Tuning a minibinder against a Bacillota esterase

The starting design is an 83-residue minibinder that meets its target, an esterase from Bacillota, mainly through one helix and one strand.

Target sequence: MFIYKHEVQYYETDRMGITHHSNYVRWMEEARTLFLREIGWPYERIEEEGIISPVTSLSCEYKATSTFADEISIEITVKGVKSARLSFEYRMLNQDGTIVCTAVSEHSFMSKEGKFVNLKRDYPIFFDLLKEQSELK

Starting binder sequence: FDFRDLLDVILDLLDEAEREFRRRYGPYPARVRVRVDFDDDGDDEYLGVTVTVEPYPRDPRYRYSRPGLYRVTRYARFRLDRR

Structure prediction before any mutation:
Amino acid sequence: MFIYKHEVQYYETDRMGITHHSNYVRWMEEARTLFLREIGWPYERIEEEGIISPVTSLSCEYKATSTFADEISIEITVKGVKSARLSFEYRMLNQDGTIVCTAVSEHSFMSKEGKFVNLKRDYPIFFDLLKEQSELK
Amino acid sequence: FDFRDLLDVILDLLDEAEREFRRRYGPYPARVRVRVDFDDDGDDEYLGVTVTVEPYPRDPRYRYSRPGLYRVTRYARFRLDRR
């Protein structure tokens, strides 16, 4: 389990002081970026290999609000990996341990020309690494 | 279409949907779902992005309404580059 800590900024809130929903999605991307760097496959390396990994679906449940200066712990795990698809699971807690958001994202792999990539076949080292991450508890 | 822009498209649609949702219901707990679809009309390929925001967990007040009345949906469609 990897943890990204984010402090809610004033610009992330609406006029009533409540965090916009889209910021939780931005924090998911930040968590993925840091996680991939931690395991040795930062996005710059992935792009050097000629692939991109766009989001193809996501689901978020906004269970409680957050506001300026809240400290959010974003827990990210690899939910699963298949030959052409990667899934992450997220749990976001405030400083009091309250769950503010839970989420799942799914990602495809594509070449820069927009063709789907079989990760297991074409990038077996990266695939095996993601598979190992999905098996950690 | 540049797939590097896909997240920004999702975020823009979500911001639009959230503004309407909050205007109608306030900061009520919500579920967001995003789906990216590909389709083909025989000549061109298209990318569709659908964002939905709905109350969650389900409020008993919504039981008296038709399904979808409390859901906010935003959609965008893009022609894919055929290079």

The binder's first helix lays F3, L7, L11 and L14 against the target, then presents the polar D15, E18 and R22 to the region from target D14 to S22. Its first strand pairs with a target strand, with backbone hydrogen bonds from binder A30, V32, V34 and V36 to target Y62, C60, L58 and T56 respectively. Just beyond, binder F38 rests on target M110 and F116.

All structures and binding outcomes here come from computer prediction, not from measurement. Each variant adds one mutation to the running best, which at first is the starting design.

1. The D81->P variant is predicted to associate with the target more readily than the starting design. Neither residue makes a steady target contact from this loop near the binder's C-terminus, so contacts don't explain the gain. Proline may stiffen the loop. The mutation is carried forward into the running best.

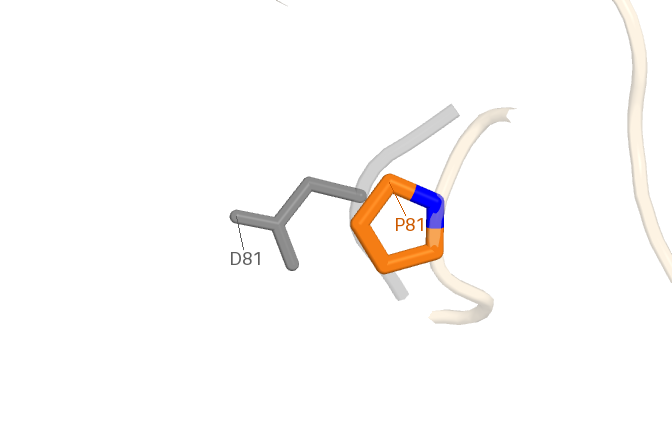
D81->P, with no target residue near enough to draw; close-ups show the old side chain in gray, the new one in orange and target residues in blue. In every panel, a dashed line is a polar contact in that particular model; the text goes by what most predictions agree on, which may be fewer bonds.

2. With F3->Q, the modelled complex seems far more loosely bound than the running best. Near the start of the helix, the phenylalanine packs against target I52 and M110. Glutamine instead hydrogen bonds to the backbone of target S53, while binder F1 settles on target I52 and P54. Neither appears to make up for the lost hydrophobic packing.

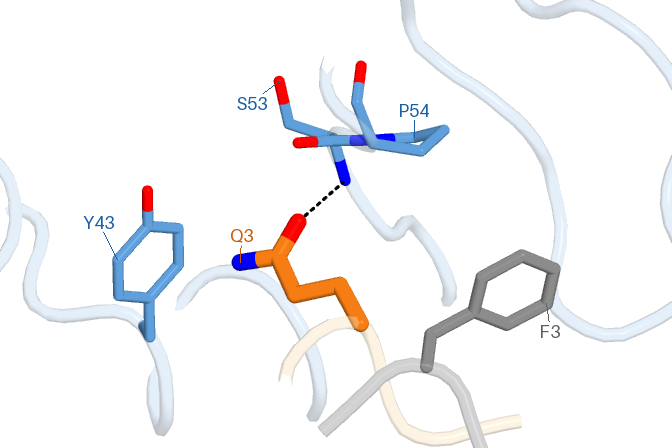
F3->Q beside target Y43, S53 and P54, with the old binder laid onto the new pose.

3. The R22->S variant is predicted to be a much weaker binder than the running best. Late in the helix, arginine forms a salt bridge with target D14, lies against target I18 and hydrogen bonds to the backbone of target T19. Serine, short and uncharged, keeps no steady contact, which probably accounts for the drop.

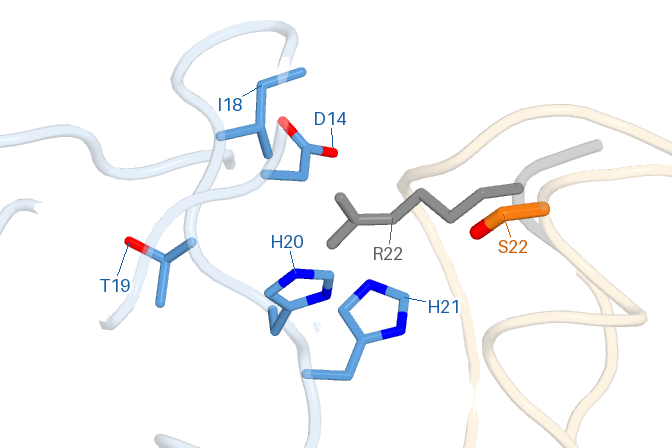
R22->S with target D14, I18, T19, H20 and H21.

4. Under L11->R, predicted binding is far worse. The leucine sits mid-helix against target S22, V25 and R26, and with arginine the binder finds no reliable placement. A long, charged side chain is likely a poor match for a spot beside a valine and another arginine.

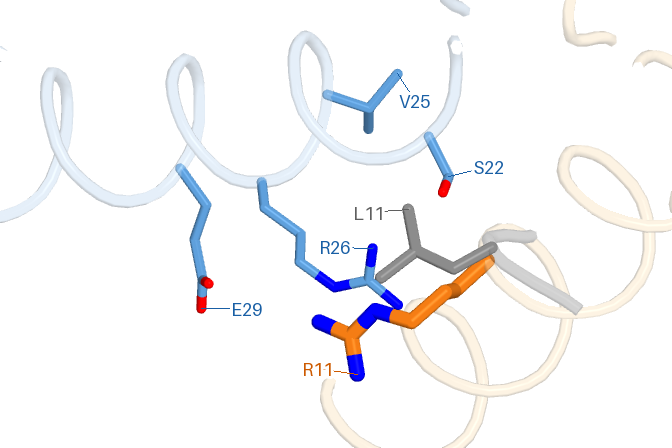
L11->R laid onto the earlier design's pose, with target S22, V25, R26 and E29.

5. The R22->Q mutant is expected to bind less avidly than the running best. Glutamine is longer than serine and can hydrogen bond, yet it too loses the contacts with target D14, I18 and T19. This suggests that the site needs arginine's charge, its reach, or both.

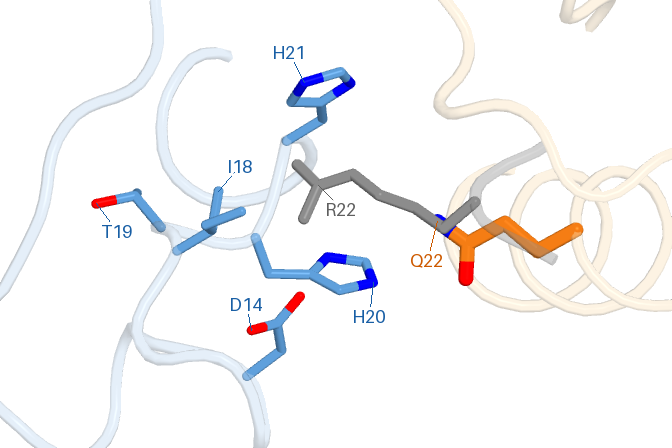
R22->Q with target D14, I18, T19, H20 and H21.

6. The L6->K variant is predicted to associate far less readily than the running best. This helix leucine only grazes target P54 and V55, yet lysine leaves the complex without a dependable pose. So light a contact hardly explains the loss, though a charge may be unwelcome beside these nonpolar residues.

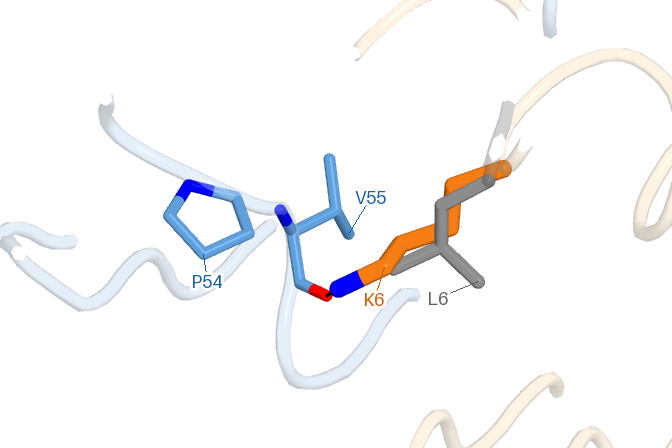
L6->K next to target P54 and V55.

7. With A30->G, the modelled complex seems about as tightly bound as before. This strand residue hydrogen bonds to target Y62 through its backbone, which glycine does too, so the methyl group looks dispensable. Nearby, binder R31 takes over from binder Y56 in packing against target E61. The running best keeps its alanine.

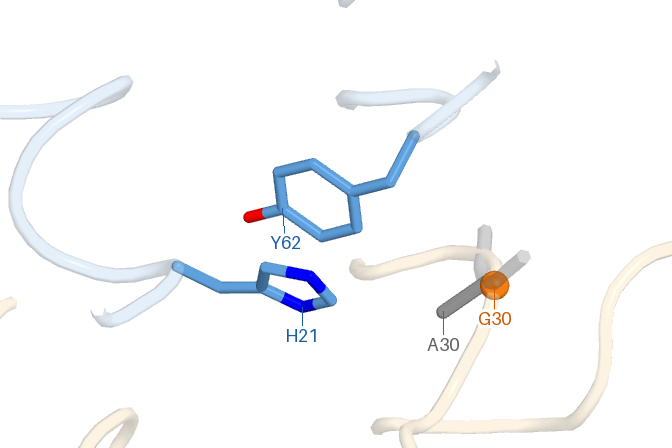
A30->G near target H21 and Y62.

8. The R31->S variant is predicted to be a weaker binder than the running best. On the binder's strand, arginine forms a salt bridge with target E61. Serine still hydrogen bonds to that glutamate, but a neutral hydroxyl is probably a poorer partner for it than a positive charge.

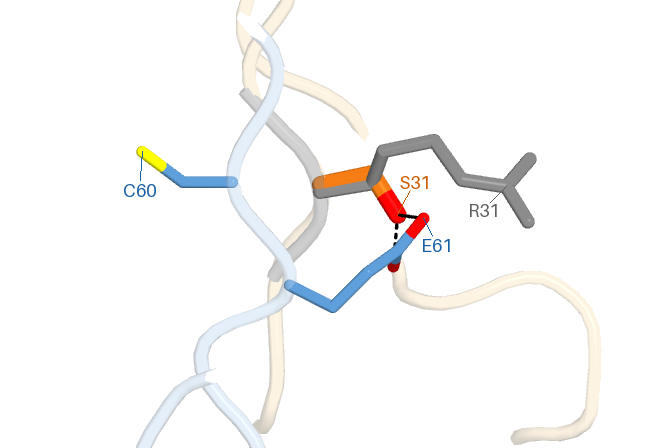
R31->S with target C60 and E61.

9. Under F3->P, predicted binding is worse. Proline just brushes target I52 and P54, where phenylalanine packs against I52 and M110. It is nonpolar, but apparently too small to cover the same surface.

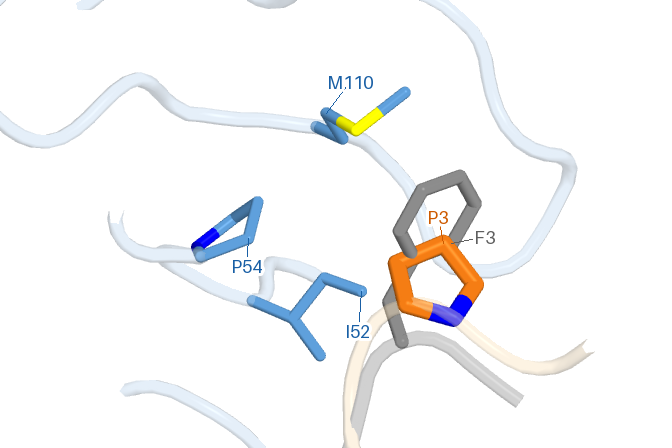
F3->P with target I52, P54 and M110.

10. The V32->Y mutant is expected to bind far less avidly than the running best. Tyrosine keeps valine's backbone bond to target C60 and its packing on Y62, and it also packs against and hydrogen bonds to target H21. The added contacts don't explain the loss. The large ring may crowd the space between the binder's strand and helix.

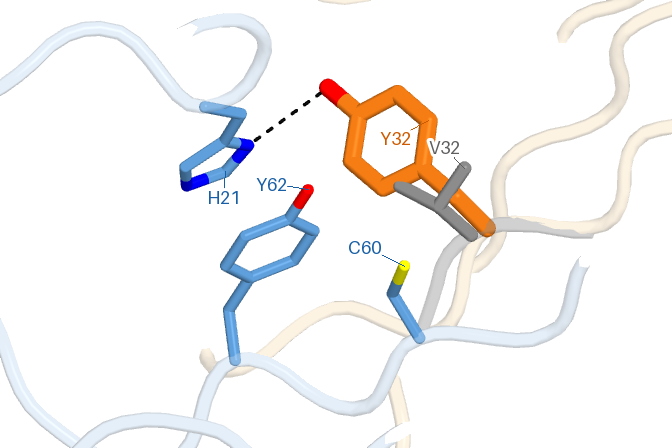
V32->Y among target H21, C60 and Y62.

11. The E18->I variant is predicted to associate about as readily as the running best. From the helix, glutamate packs against target H20 and H21 and hydrogen bonds to the H21 backbone. Isoleucine keeps only the H21 packing. New contacts elsewhere, including binder Y28 on target H21 and binder Y56 bonding to the target Y62 backbone, may compensate. The mutation is not kept.

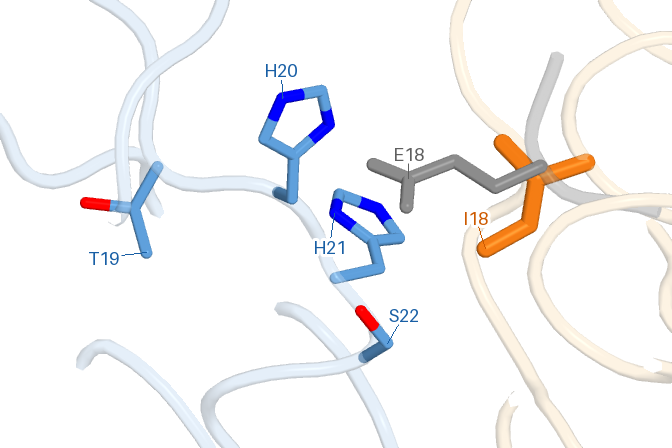
E18->I with target T19, H20, H21 and S22.

12. With D15->P, the modelled complex seems much more loosely bound. Aspartate hydrogen bonds to target S22, whereas the proline variant has no trustworthy pose. Proline cannot make that bond, and it also lacks the backbone NH a helix relies on, so it may distort the whole binding face.

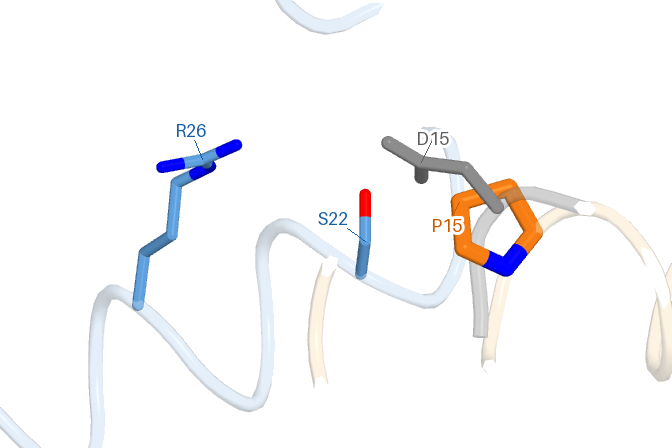
D15->P facing target S22 and R26.

13. The A30->L variant is predicted to be a far weaker binder than the running best. Leucine preserves the backbone bond to target Y62 and adds packing against target H21. Since glycine is tolerated here, bulk is the likely problem, echoing V32->Y, which also pushes a larger side chain toward H21.

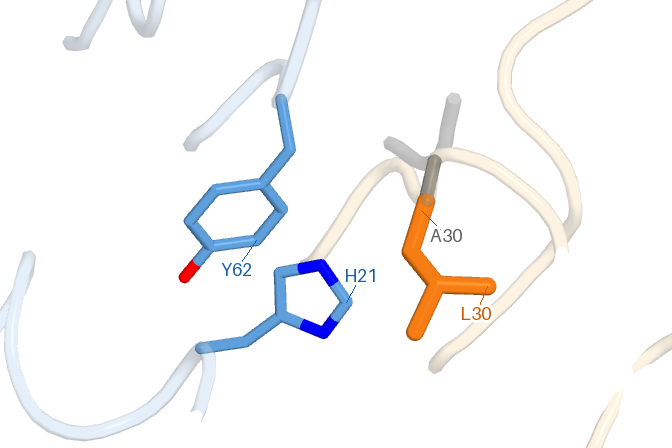
A30->L beside target H21 and Y62.

14. Under R33->E, predicted binding is better. In the running best, this strand arginine makes only glancing contact with target L58 and S59. Glutamate packs against S59 and hydrogen bonds to it, so the shorter acidic side chain seems a better fit. Binder E18 also gains a hydrogen bond to target H20, while binder R31 loses its salt bridge to target E61. The mutation joins D81->P in the new running best.

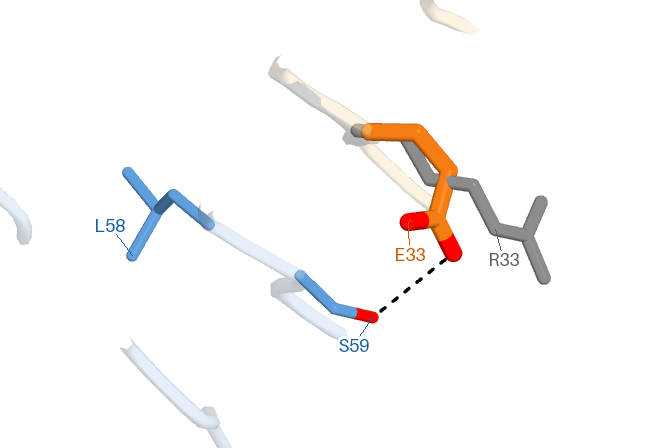
R33->E with target L58 and S59.

15. The L6->N mutant is expected to bind much less avidly than the new running best. Asparagine turns leucine's light touch into a hydrogen bond with the backbone of target V55, but binder F3 comes off target M110, and binder E18 and E33 lose their bonds to target H20 and S59. Together with the lysine result, this suggests that a nonpolar residue here helps seat the helix.

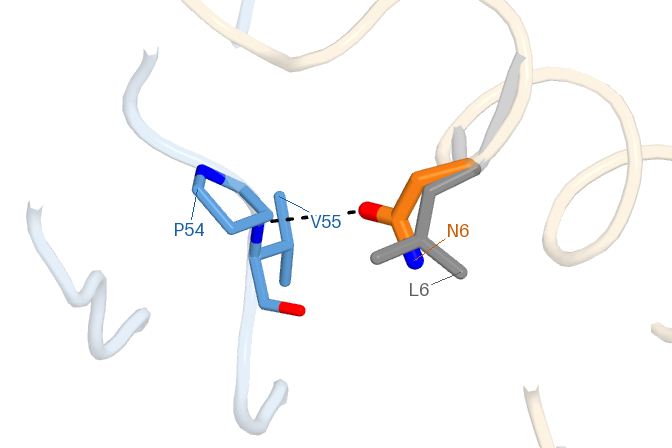
L6->N next to target P54 and V55.

16. The P29->E variant is predicted to associate far less readily than the running best. In the loop before the binder's strand, both residues pack against target K63, and glutamate forms no salt bridge with it. Binder L14 loses its packing on target H21, and the bonds to target H20 and S59 disappear. Proline's rigidity may help hold helix and strand in position.

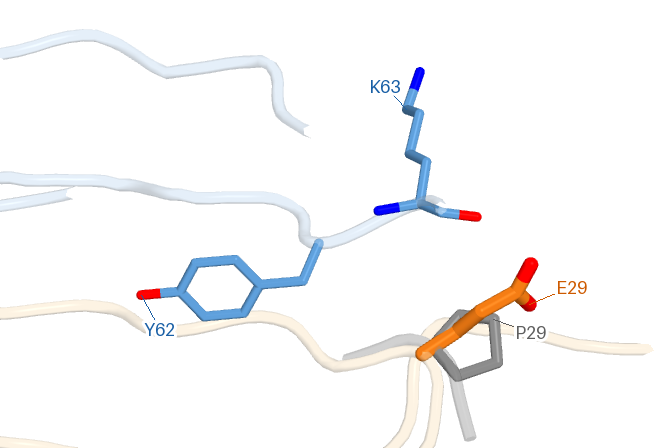
P29->E with target Y62 and K63.

17. With R22->Q, now on a binder that carries E33, the modelled complex seems far more loosely bound than the running best. Glutamine again gives up arginine's contacts with target D14, I18 and T19, and the bonds to target H20 and S59 go as well. The gain from E33 does not appear to make arginine dispensable.

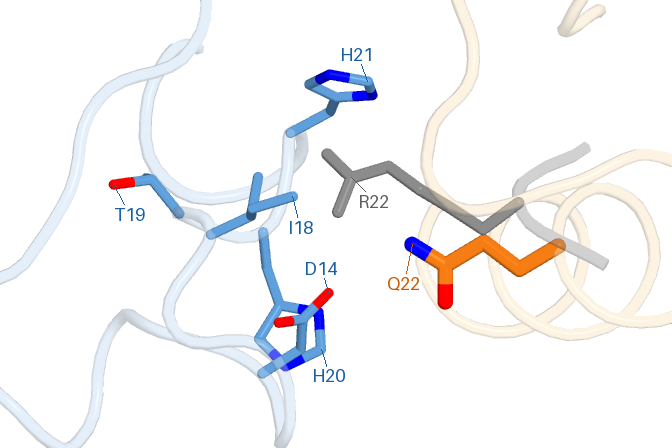
R22->Q in the E33 background, with target D14, I18, T19, H20 and H21.

18. The F3->R variant is predicted to be a much weaker binder than the running best. Phenylalanine now rests on target P54 and M110. Arginine reaches instead for a salt bridge with target E29 and packs against target Y43, while binder F38 loses contact with target F116. Even a new charge pair seems a poor trade for the hydrophobic packing.

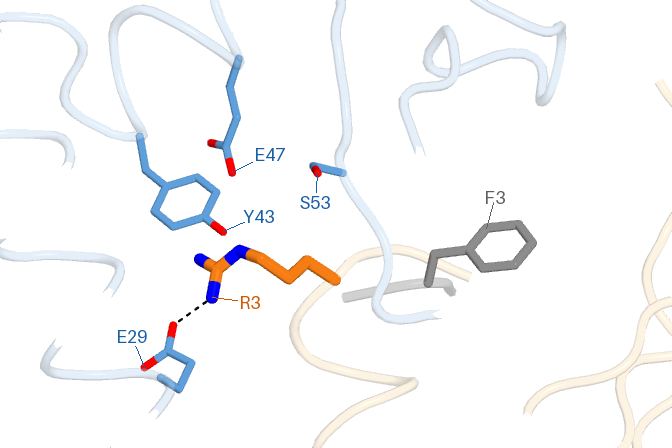
F3->R with target E29, Y43, E47 and S53, the old binder laid onto the new pose.

19. Under F3->H, predicted binding is far worse. Histidine only skims target Y43, E47 and P54 and does not pack on M110, and the bonds to target H20 and S59 are lost too. An aromatic ring alone is apparently not enough when it is smaller and more polar than phenylalanine's.

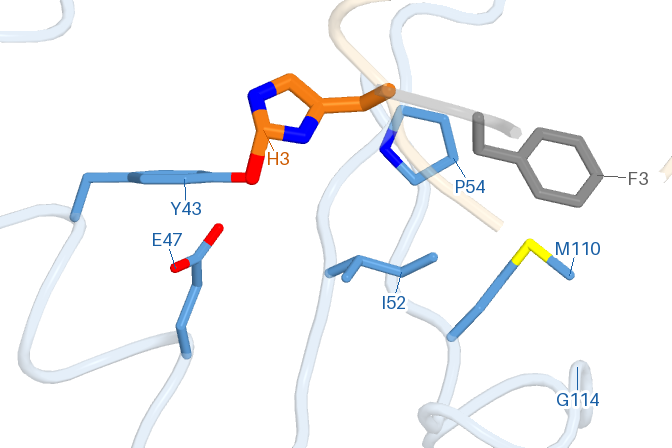
F3->H among target Y43, E47, I52, P54, M110 and G114.

The best design overall is variant 14, which carries D81->P and R33->E. It is predicted to bind far better than the starting design, and its interface is modelled with confidence.

Final binder sequence: FDFRDLLDVILDLLDEAEREFRRRYGPYPARVEVRVDFDDDGDDEYLGVTVTVEPYPRDPRYRYSRPGLYRVTRYARFRLPRR

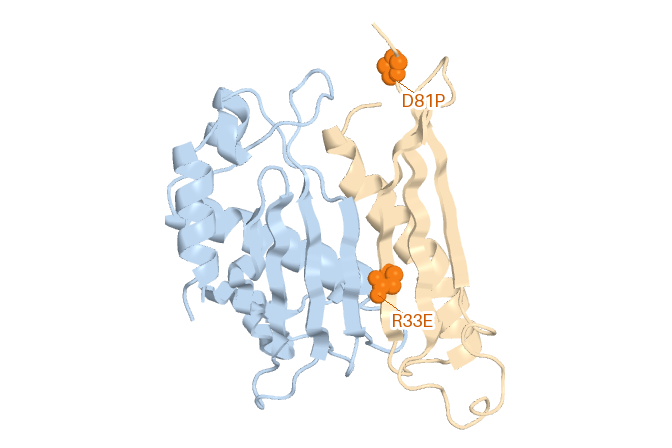
The whole final complex, with the target in pale blue, the binder in pale orange and the side chains that differ from the start as orange spheres.

For this target, the predictions favor a helix with a hydrophobic face and a charged anchor. That means phenylalanine at binder position 3 against target P54 and M110, leucine at 6 beside it, and leucine at 11 against target S22, V25 and R26. Arginine at 22 supplies the anchor at target D14. Aspartate at 15 bonds to target S22, while position 18 accepts glutamate or isoleucine. Binder L7, L14 and F38 add packing but are untested.

Alongside the helix, the predictions favor a strand paired backbone to backbone with target T56 through Y62. It does best with proline at binder position 29, alanine or glycine at 30, valine at 32 and glutamate at 33 facing target S59. Arginine is preferred to serine at 31, although the final design does without its salt bridge. Away from the interface, proline is favored at 81.

The predictions argue against polar or charged residues at binder positions 3, 6 and 11, proline at 3 or 15, short or neutral replacements at 22, and bulky side chains at 30 and 32 that press on target H21. A new contact is rarely a predicted gain here if it costs existing packing or crowds the fit.